A binder for this site on the Bacteroidales RNA polymerase sigma-70 factor faces a mixed surface, where lysines and arginine lie among acidic groups and hydrophobic helical side chains. Covering such a surface displaces water from oily and charged groups alike, and the chemical problem is to make that exchange worthwhile.

The target sequence is: MARDLLENKAFEELFDLHYGNLVGFVYGYVRDEEVAKDIVHDAFLTFWTNRKHLDLSYSAKSYLFTLAQNYALNYLRHLRVVEVNEREVTALLESASEELAEYDERFARMEEKLALLPEKQREVFLKCVVEEKKYQEVADELDVSINTIKKHMTRALKFLRGELQDETVLLFVLKKK

The starting design, a 63-residue minibinder with two helices, is: MLSDDELFDETRDDYWRVTTRLDRIADTTDDPDERAAADAEAERLTFDFLDFVEAYLERRNAQ

In silico complex, binder last:
């Protein structure tokens, strides 16, 4: 059905948008890239399976990160069951909790500042940086020139440099996938 | 020798550091000519960086 095809396309866009950041986030817990990738794939599968029951007040990104965190912590607890050093596992869980808190705080600050941008600058920034659309694609969507897109981006980046601490912005703005 | 991804990361970090410094100069100087020059340079660097990012993403997505 056309609805199912559109939902599949929306899922692929969500996966493309968040996969790399989510793998990096989970790697902070498990310190094993292949395990991190497996956990992230499980989180996306659970998200897809439960998508019709999701609370609309809860963002898809927050739900995915929560699932991935829970699966990572469960993985670490499983290591403890198979006689992995309990002190080492406890230290990993504490470090993961601190990293999550730092990540959430930094992300919340960025979202707060993005909300202060003029609407057009925010729209252009989100499409280019978060959705990773090409400048020409965004220009066509908004019926403006590519130079207008670059001007909006320039103003958005200048605003964010003034409102955010340097290292916080580097973690999220123009992040490599 | 830096990979394409490592070059991108270094360029992004350098761009952010330099433009942050230029913004601070513009915000703290009493000389309007220095303020205008700093603002103009930050804008020029930003346009160059946006072109760099687009070229990088095109290479990554083409492979």
């Amino acid at each position: 059905m056309a609805r199912d095809l559109l939902e599949n396309k929306a899922f692929e866009e969500l996966f493309d948008l968040h996969y790399g950041n989510l793998v990096g986030f989970v790697y902070g817990y498990v310190r094993d890239e292949e395990v991190a990738k497996d956990i992230v794939h499980d989180a996306f599968l659970t998200f897809w399976t439960n998508r019709k029951h999701l609370d609309l007040s809860y963002s898809a990104k927050s739900y995915l990160f929560t699932l991935a965190q829970n699966y990572a912590l469960n993985y670490l607890r499983h290591l403890r069951v198979v006689e992995v050093n309990e002190r080492e596992v406890t230290a990993l869980l504490e470090s993961a909790s601190e990293e999550l808190a730092e990540y959430d705080e930094r992300f919340a600050r960025m979202e707060e500042k993005l909300a202060l941008l003029p609407e057009k600058q925010r729209e252009v920034f989100l499409k280019c940086v978060v959705e990773e659309k090409k400048y020409q694609e965004v220009a066509d969507e908004l019926d403006v020139s590519i130079n207008t897109i670059k001007k909006h981006m320039t103003r958005a980046l200048k605003f964010l440099r003034g409102e955010l601490q340097d290292e916080t912005v580097l973690l999220f703005v123009l992040k490599k996938k | 020798m830096l990979s394409d991804d490592e070059l991108f990361d270094e360029t992004r970090d350098d761009y952010w550091r330099v433009t942050t410094r230029l913004d601070r100069i513009a915000d703290t100087t009493d000389d309007p000519d220095e303020r205008a020059a700093a603002d103009a340079e930050a804008e020029r660097l930003t346009f160059d960086f946006l072109d760099f990012v687009e070229a990088y993403l095109e290479r990554r997505n083409a492979q």

Every structure and outcome here is a model's prediction, untested by experiment. Each design is made from the best one so far, called the incumbent, and all replacements are in the binder.

## Design 1

Problem: Binder F8 grazes target L174, and binder F49 rests against it. What do F8W and F49W do?

Solution: The design comes out level in the prediction, so the incumbent stays. W8 has no lasting contact and W49 only brushes target L157. Although binder E43 now meets target T154, the larger rings seem to add little useful packing.

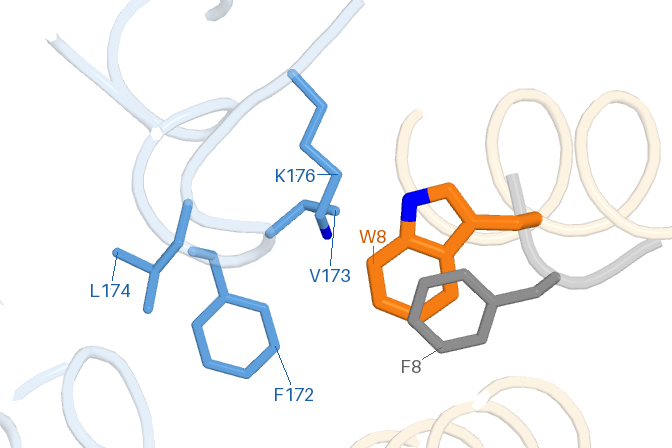
F8W is shown near target V173 and L174, with the old side chain gray, the new one orange and target residues blue. Throughout, dashed lines are the polar contacts of just the one model drawn; the text counts only contacts that most of the models share.

## Design 2

Problem: Binder T46 lies against target T154, while binder L57 has no steady partner. How do T46D and L57R fare?

Solution: They come out ahead in the prediction, making this the incumbent. On the second helix, D46 keeps the T154 contact and adds a salt bridge to target R161. R57 lies against target E132 and hydrogen-bonds to the target backbone at C128. Both supply complementary polar groups, so either could account for the gain.

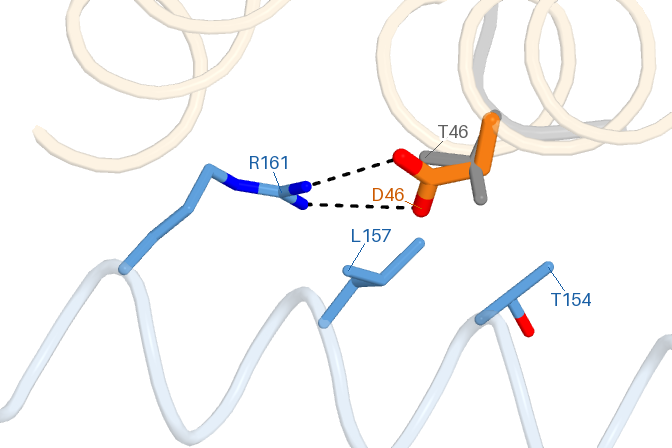
T46D is shown with target T154, L157 and R161.

## Design 3

Problem: On the binder's first helix, D9 has no steady partner, R12 grazes target K175, and D23 pairs with target K158 and R161. What follows from D9I, R12I and D23E?

Solution: This design comes out behind in the prediction. I9 meets target K175 and I12 meets target L171, but E23 bridges only to R161. The shorter aspartate may sit better between two positive groups, though its effect is not isolated.

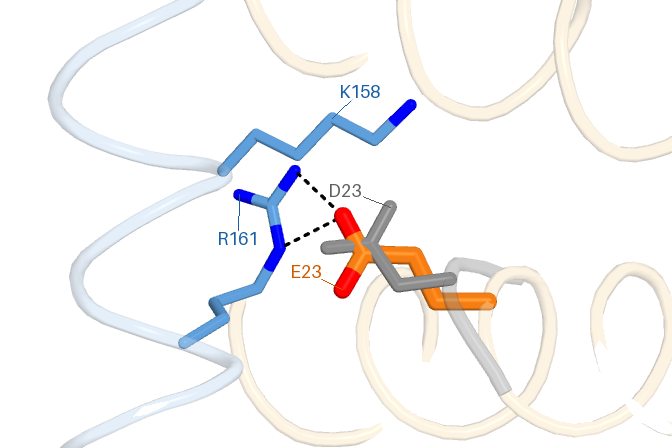
D23E is shown with target K158 and R161.

## Design 4

Problem: In the binder, D5 lacks a steady contact, F47 covers target K150 and T154, and R60 pairs with target E132. What do D5Q, F47Q and R60Y do?

Solution: The prediction puts them far behind. Q5 and Q47 merely brush target K175 and T154, respectively, and Y60 leans on target K177 without the salt bridge. Binder F49 also leaves target L174. Lost packing and lost charge pairing probably both count.

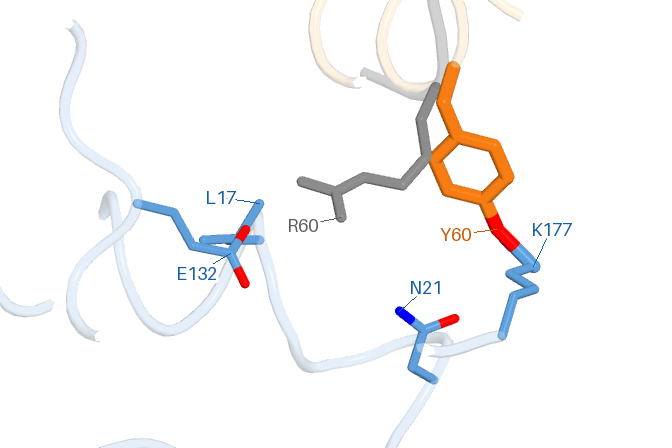
R60Y is shown with target E132 and K177.

## Design 5

Problem: Binder D39 pairs with target K158, and binder R57 engages target C128 and E132. What happens with D39E and R57L?

Solution: The pair comes out far behind in the prediction. Neither new residue holds a contact, and binder E54 loses its hydrogen bond to the backbone of target Y135. These missing polar links are the likely cause. Keeping a charge, as E39 does, need not keep a salt bridge.

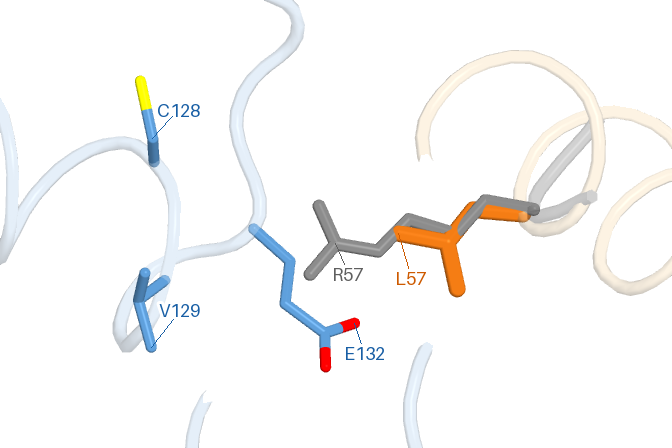
R57L is shown with target C128, V129 and E132.

## Design 6

Problem: In the binder, R12 grazes target K175, D13 has no steady partner, and F47 covers target K150 and T154. How do R12S, D13Y and F47D fare?

Solution: The design comes out ahead in the prediction and becomes the incumbent. S12 and Y13 both meet target L171, Y13 also lies against target E167, and D47 forms a salt bridge with K150. Binder L50 gains target L157, and binder R57 bonds to the backbone of target V129. Covering a leucine and giving a lysine an acidic partner plausibly both help, but the credit cannot be divided.

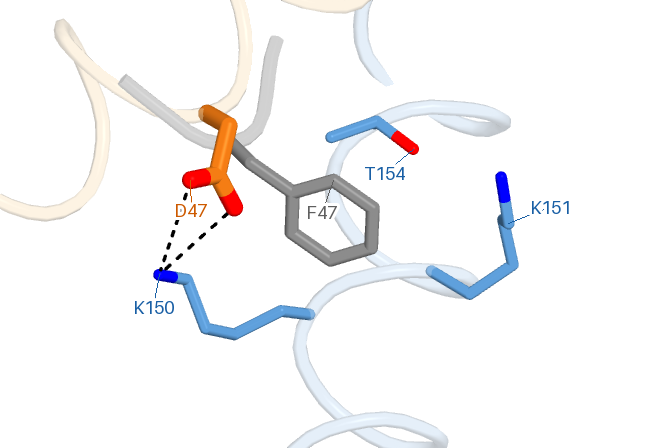
F47D is shown with target K150, K151 and T154.

## Design 7

Problem: Binder Y56 rests on target K175, and binder N61 brushes target K177. What do Y56R and N61K do?

Solution: In the prediction they come out behind. R56 adds a hydrogen bond to the K175 backbone and K61 grazes target E132, but binder D47 and L50 lose target K150. Extra positive charge may sit poorly beside the target's lysine-rich tail.

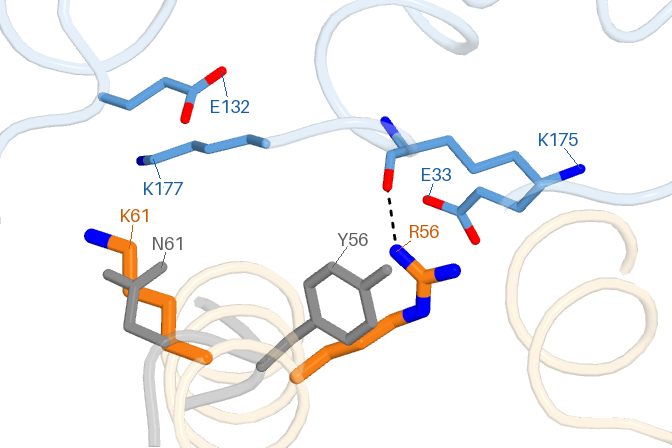
Y56R and N61K are shown with target E132, K175 and K177.

## Design 8

Problem: In the binder, T11 has no steady contact, F49 rests on target L174, and V53 skims target Y135 and L174. What follows from T11I, F49W and V53M?

Solution: The design falls behind in the prediction. W49 reaches target L157, and both W49 and M53 meet target V173. However, binder F8 and D9 lose target K175, and binder S12 loses target L171. The combined bulk may disturb how the first helix sits.

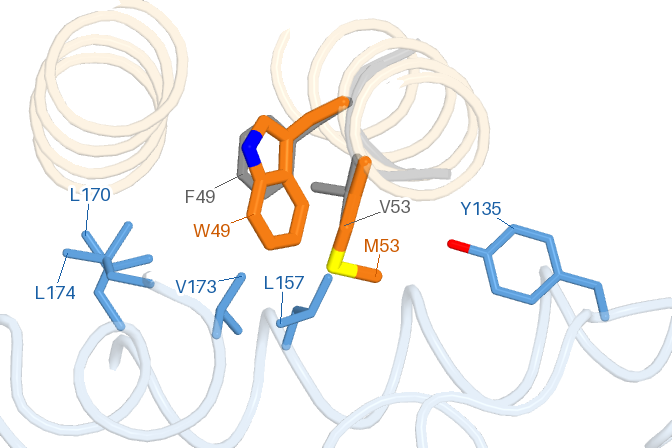
F49W and V53M are shown with target Y135, L157, V173 and L174.

## Design 9

Problem: Binder F8 lies against target L174 and K175, while binder T11 and F52 have no steady partners. How do F8W, T11I and F52Q fare?

Solution: They come out behind in the prediction. W8 keeps only L174, and I11 and Q52 find no partner. Binder D5 and D9 also lose K175, suggesting a poorer fit to the target's tail.

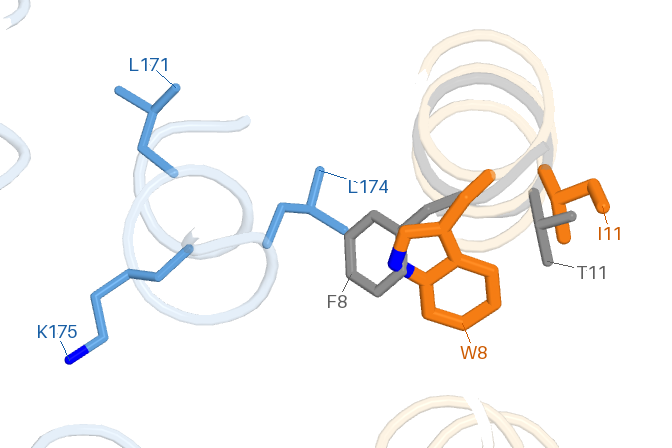
F8W and T11I are shown with target L171, L174 and K175.

## Design 10

Problem: Binder W16 nestles among target L160, R161, L164, E167, L170 and L171. Binder T19 also touches R161, and binder D51 pairs with target K150. What do W16Y, T19Y and D51Q do?

Solution: The prediction leaves this design far behind, with no reliable placement from which to read contacts. Tyrosine may underfill the tryptophan's pocket or crowd position 19, and Q51 gives up a charge, but these explanations are conjecture.

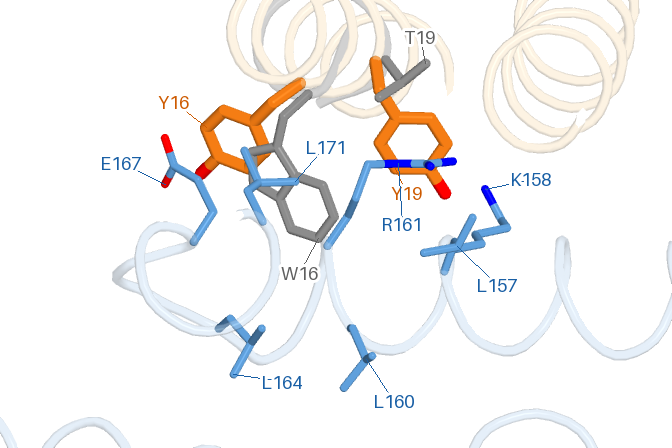
W16Y and T19Y are laid onto the incumbent's pose near target L160, R161, L164 and L171.

## Design 11

Problem: Binder D9 pairs with target K175. Binder L50 sits among target Y135, K150, M153 and L157, and binder R60 engages target E132 and K175 through K177. What happens with D9Q, L50E and R60K?

Solution: The design comes out far behind in the prediction, and its position on the target is uncertain. Burying a carboxylate in the leucine's largely hydrophobic niche is a likely cost, although the other replacements also alter interface residues.

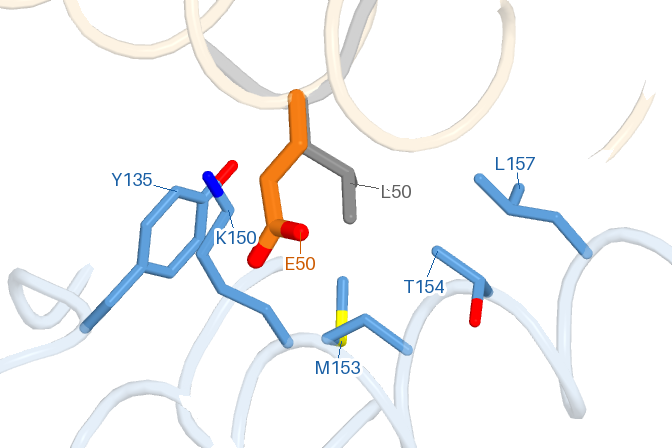
L50E is laid onto the incumbent's pose among target Y135, K150, M153 and L157.

## Design 12

Problem: Binder Y13 covers target E167 and L171. Binder E54 lies against target Y135 and bonds to its backbone, while binder N61 brushes target K177. How do Y13W, E54D and N61H fare?

Solution: They land far behind in the prediction. W13 trades L171 for target L170, D54 touches Y135 without the hydrogen bond, and H61 grazes target E132. The lost bond may contribute, as may the first helix's reduced contact with target L171 and K175.

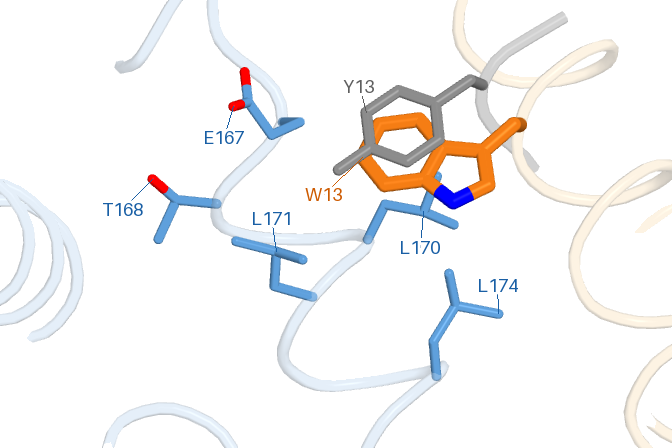
Y13W is shown with target E167, L170 and L171.

## Design 13

Problem: In the binder, D5 touches target K175, D39 pairs with target K158, and L50 fills the niche beside target Y135. What follows from D5W, D39W and L50E?

Solution: This combination comes out far behind in the prediction, yielding no trustworthy arrangement of the complex. Sharing L50E with design 11 strengthens the suspicion against a buried charge, though removing the acid at 39 could matter too.

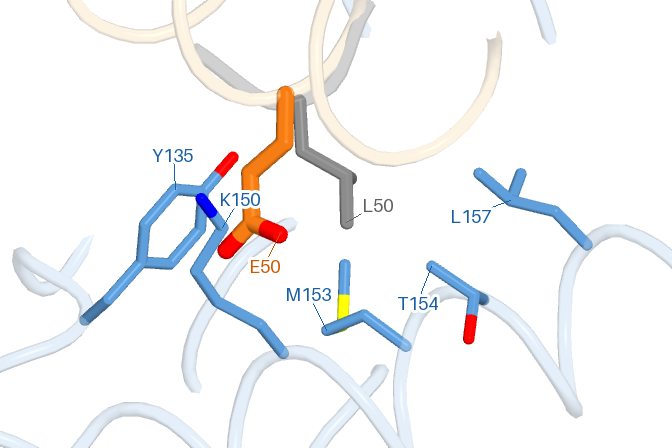
L50E is overlaid on the incumbent's pose with target Y135, M153, T154 and L157.

## Design 14

Problem: Binder D9 and Y56 both engage target K175, and binder E54 bonds to target Y135. What do D9E, E54D and Y56P do?

Solution: The prediction places them far behind. The binder shifts, with E9 skimming target L174 and P56 skimming target K134. D54 engages K134 and still bonds to the Y135 backbone. Proline lacks the backbone hydrogen that a helix needs, so distortion of the second helix is a plausible cause.

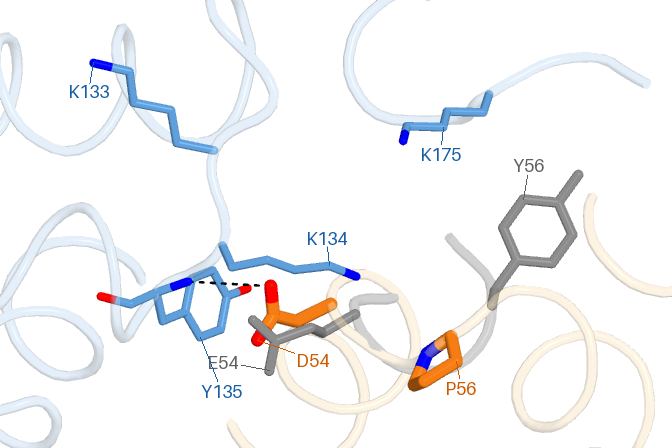
E54D and Y56P are shown with target K134, Y135 and K175.

## Design 15

Problem: In the binder, Y13 covers target E167 and L171, E43 has no steady partner, and R60 links target E132 to the lysine tail. How do Y13L, E43R and R60A fare?

Solution: The design comes out far behind in the prediction. L13 keeps both partners, but A60 merely touches target K176. R43 approaches target K158 and R161, and binder D23 loses its bridge to K158. Charge repulsion and the loss of R60's polar bonds are the likeliest costs.

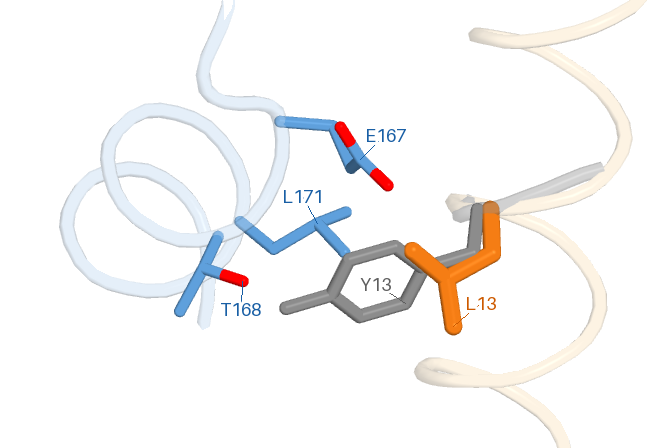
Y13L is shown with target E167, T168 and L171.

## Design 16

Problem: In the binder, D9 pairs with target K175, E54 bonds to target Y135, and N61 grazes target K177. What happens with D9P, E54H and N61E?

Solution: In the prediction, they come out far behind. The binder moves, and none of the new residues finds a lasting partner. Proline may disrupt the first helix, compounding the lost polar contacts.

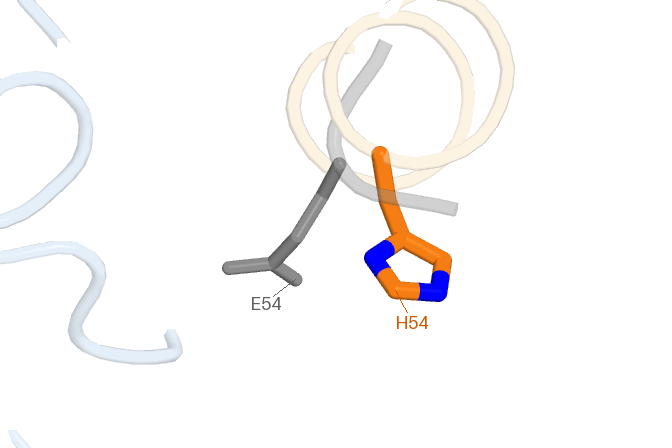
E54H is shown with the incumbent laid onto the new pose and no target residue near enough to draw.

## Design 17

Problem: Binder S3 sits in a loop without a steady contact, and binder F8 rests on target L174 and K175. What do S3T and F8W do?

Solution: The pair comes out behind in the prediction. T3 stays free and W8 keeps both partners, yet binder D5 and D9 lose K175 and binder Y13 loses target E167. As in design 9, the larger ring may unsettle this incumbent's nearby contacts, a cost not evident in design 1.

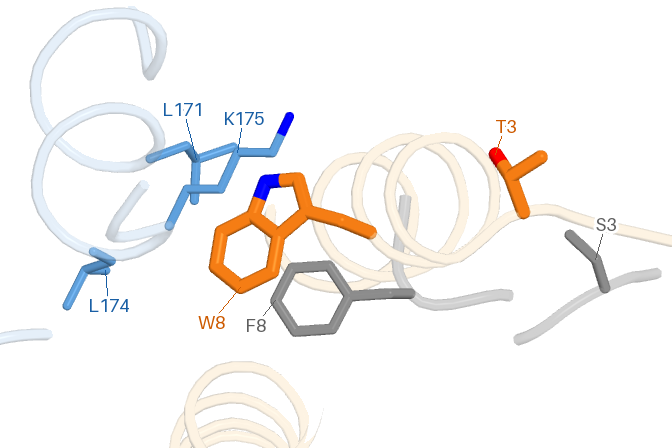
F8W and S3T are shown with target L171, L174 and K175.

## Design 18

Problem: Binder E10 has no steady partner, and binder F49 rests on target L174. What follows from E10R and F49W?

Solution: The design draws level in the prediction, and the incumbent stays. R10 remains free, while W49 spans target L157, L171 and L174. Binder Y13 and W16 both lose L171, so the ring seems to redistribute packing without a net benefit.

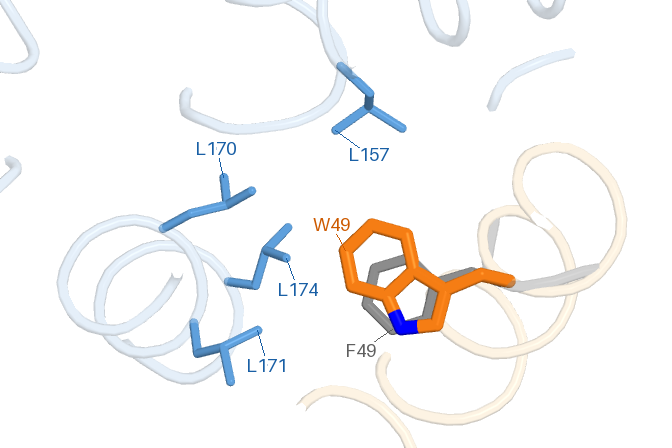
F49W is shown with target L157, L170, L171 and L174.

## Design 19

Problem: In the binder, F8 covers target L174 and K175, D9 pairs with that lysine, and Y13 covers target E167 and L171. How do F8D, D9Q and Y13D fare?

Solution: They come out far behind in the prediction, and the binder cannot be placed with confidence. Acids are probably poor substitutes for rings against leucines, D13 may repel E167, and Q9 cannot form a salt bridge.

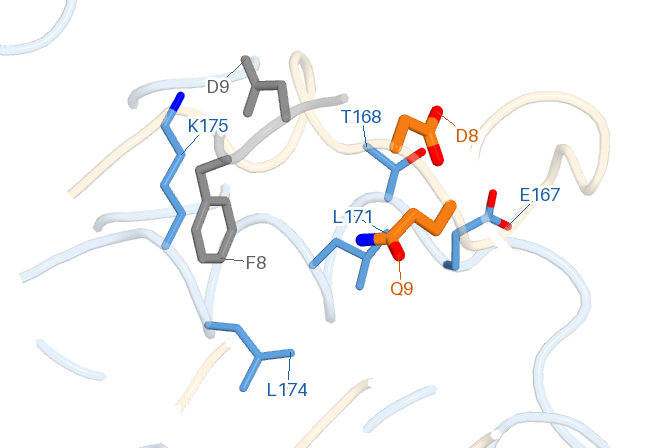
F8D and D9Q are laid onto the incumbent's pose near target L171, L174 and K175.

## What the target wants

The overall best is design 6, which carries R12S, D13Y, T46D, F47D and L57R. It comes out far ahead of the start in the prediction, with a confidently modelled interface.

Its sequence is: MLSDDELFDETSYDYWRVTTRLDRIADTTDDPDERAAADAEAERLDDDFLDFVEAYRERRNAQ

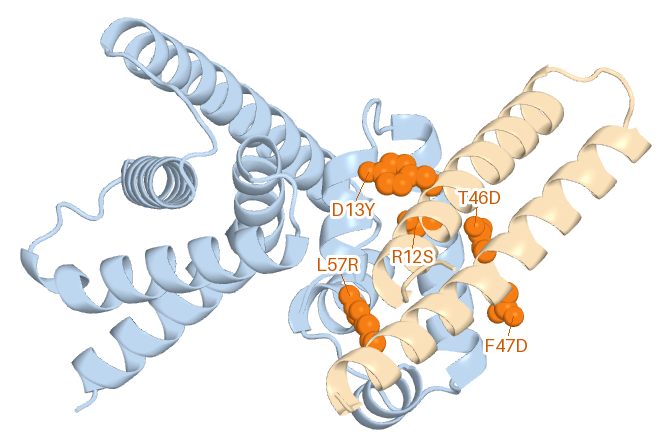
The whole final complex is shown with the target pale blue, the binder pale orange and side chains that differ from the start as orange spheres.

The predictions favor hydrophobic anchors bordered by matched charges, although replacements made in groups leave each position's role an inference. Binder W16 fills the leucine-rich pocket beside target R161, and binder L50 occupies the niche by target Y135 and M153. Aromatic rings at binder positions 8, 13 and 49, with a small serine at 12, cover target L171 and L174.

Around these anchors, the predictions favor aspartates at binder positions 23, 39 and 46 for target K158 and R161, at 47 and 51 for target K150, and at 9 for target K175. Glutamate at binder position 54 reaches the backbone of target Y135, while arginines at 57 and 60 engage target E132 and nearby backbone groups.

The predictions disfavor acids at binder positions 8, 13 and 50, added positive charge at 43 or 56, and proline within either helix. Enlarging binder F8 or F49 brings no predicted gain, and every design that swaps aspartate for glutamate, or the reverse, comes out behind, suggesting that reach matters along with charge.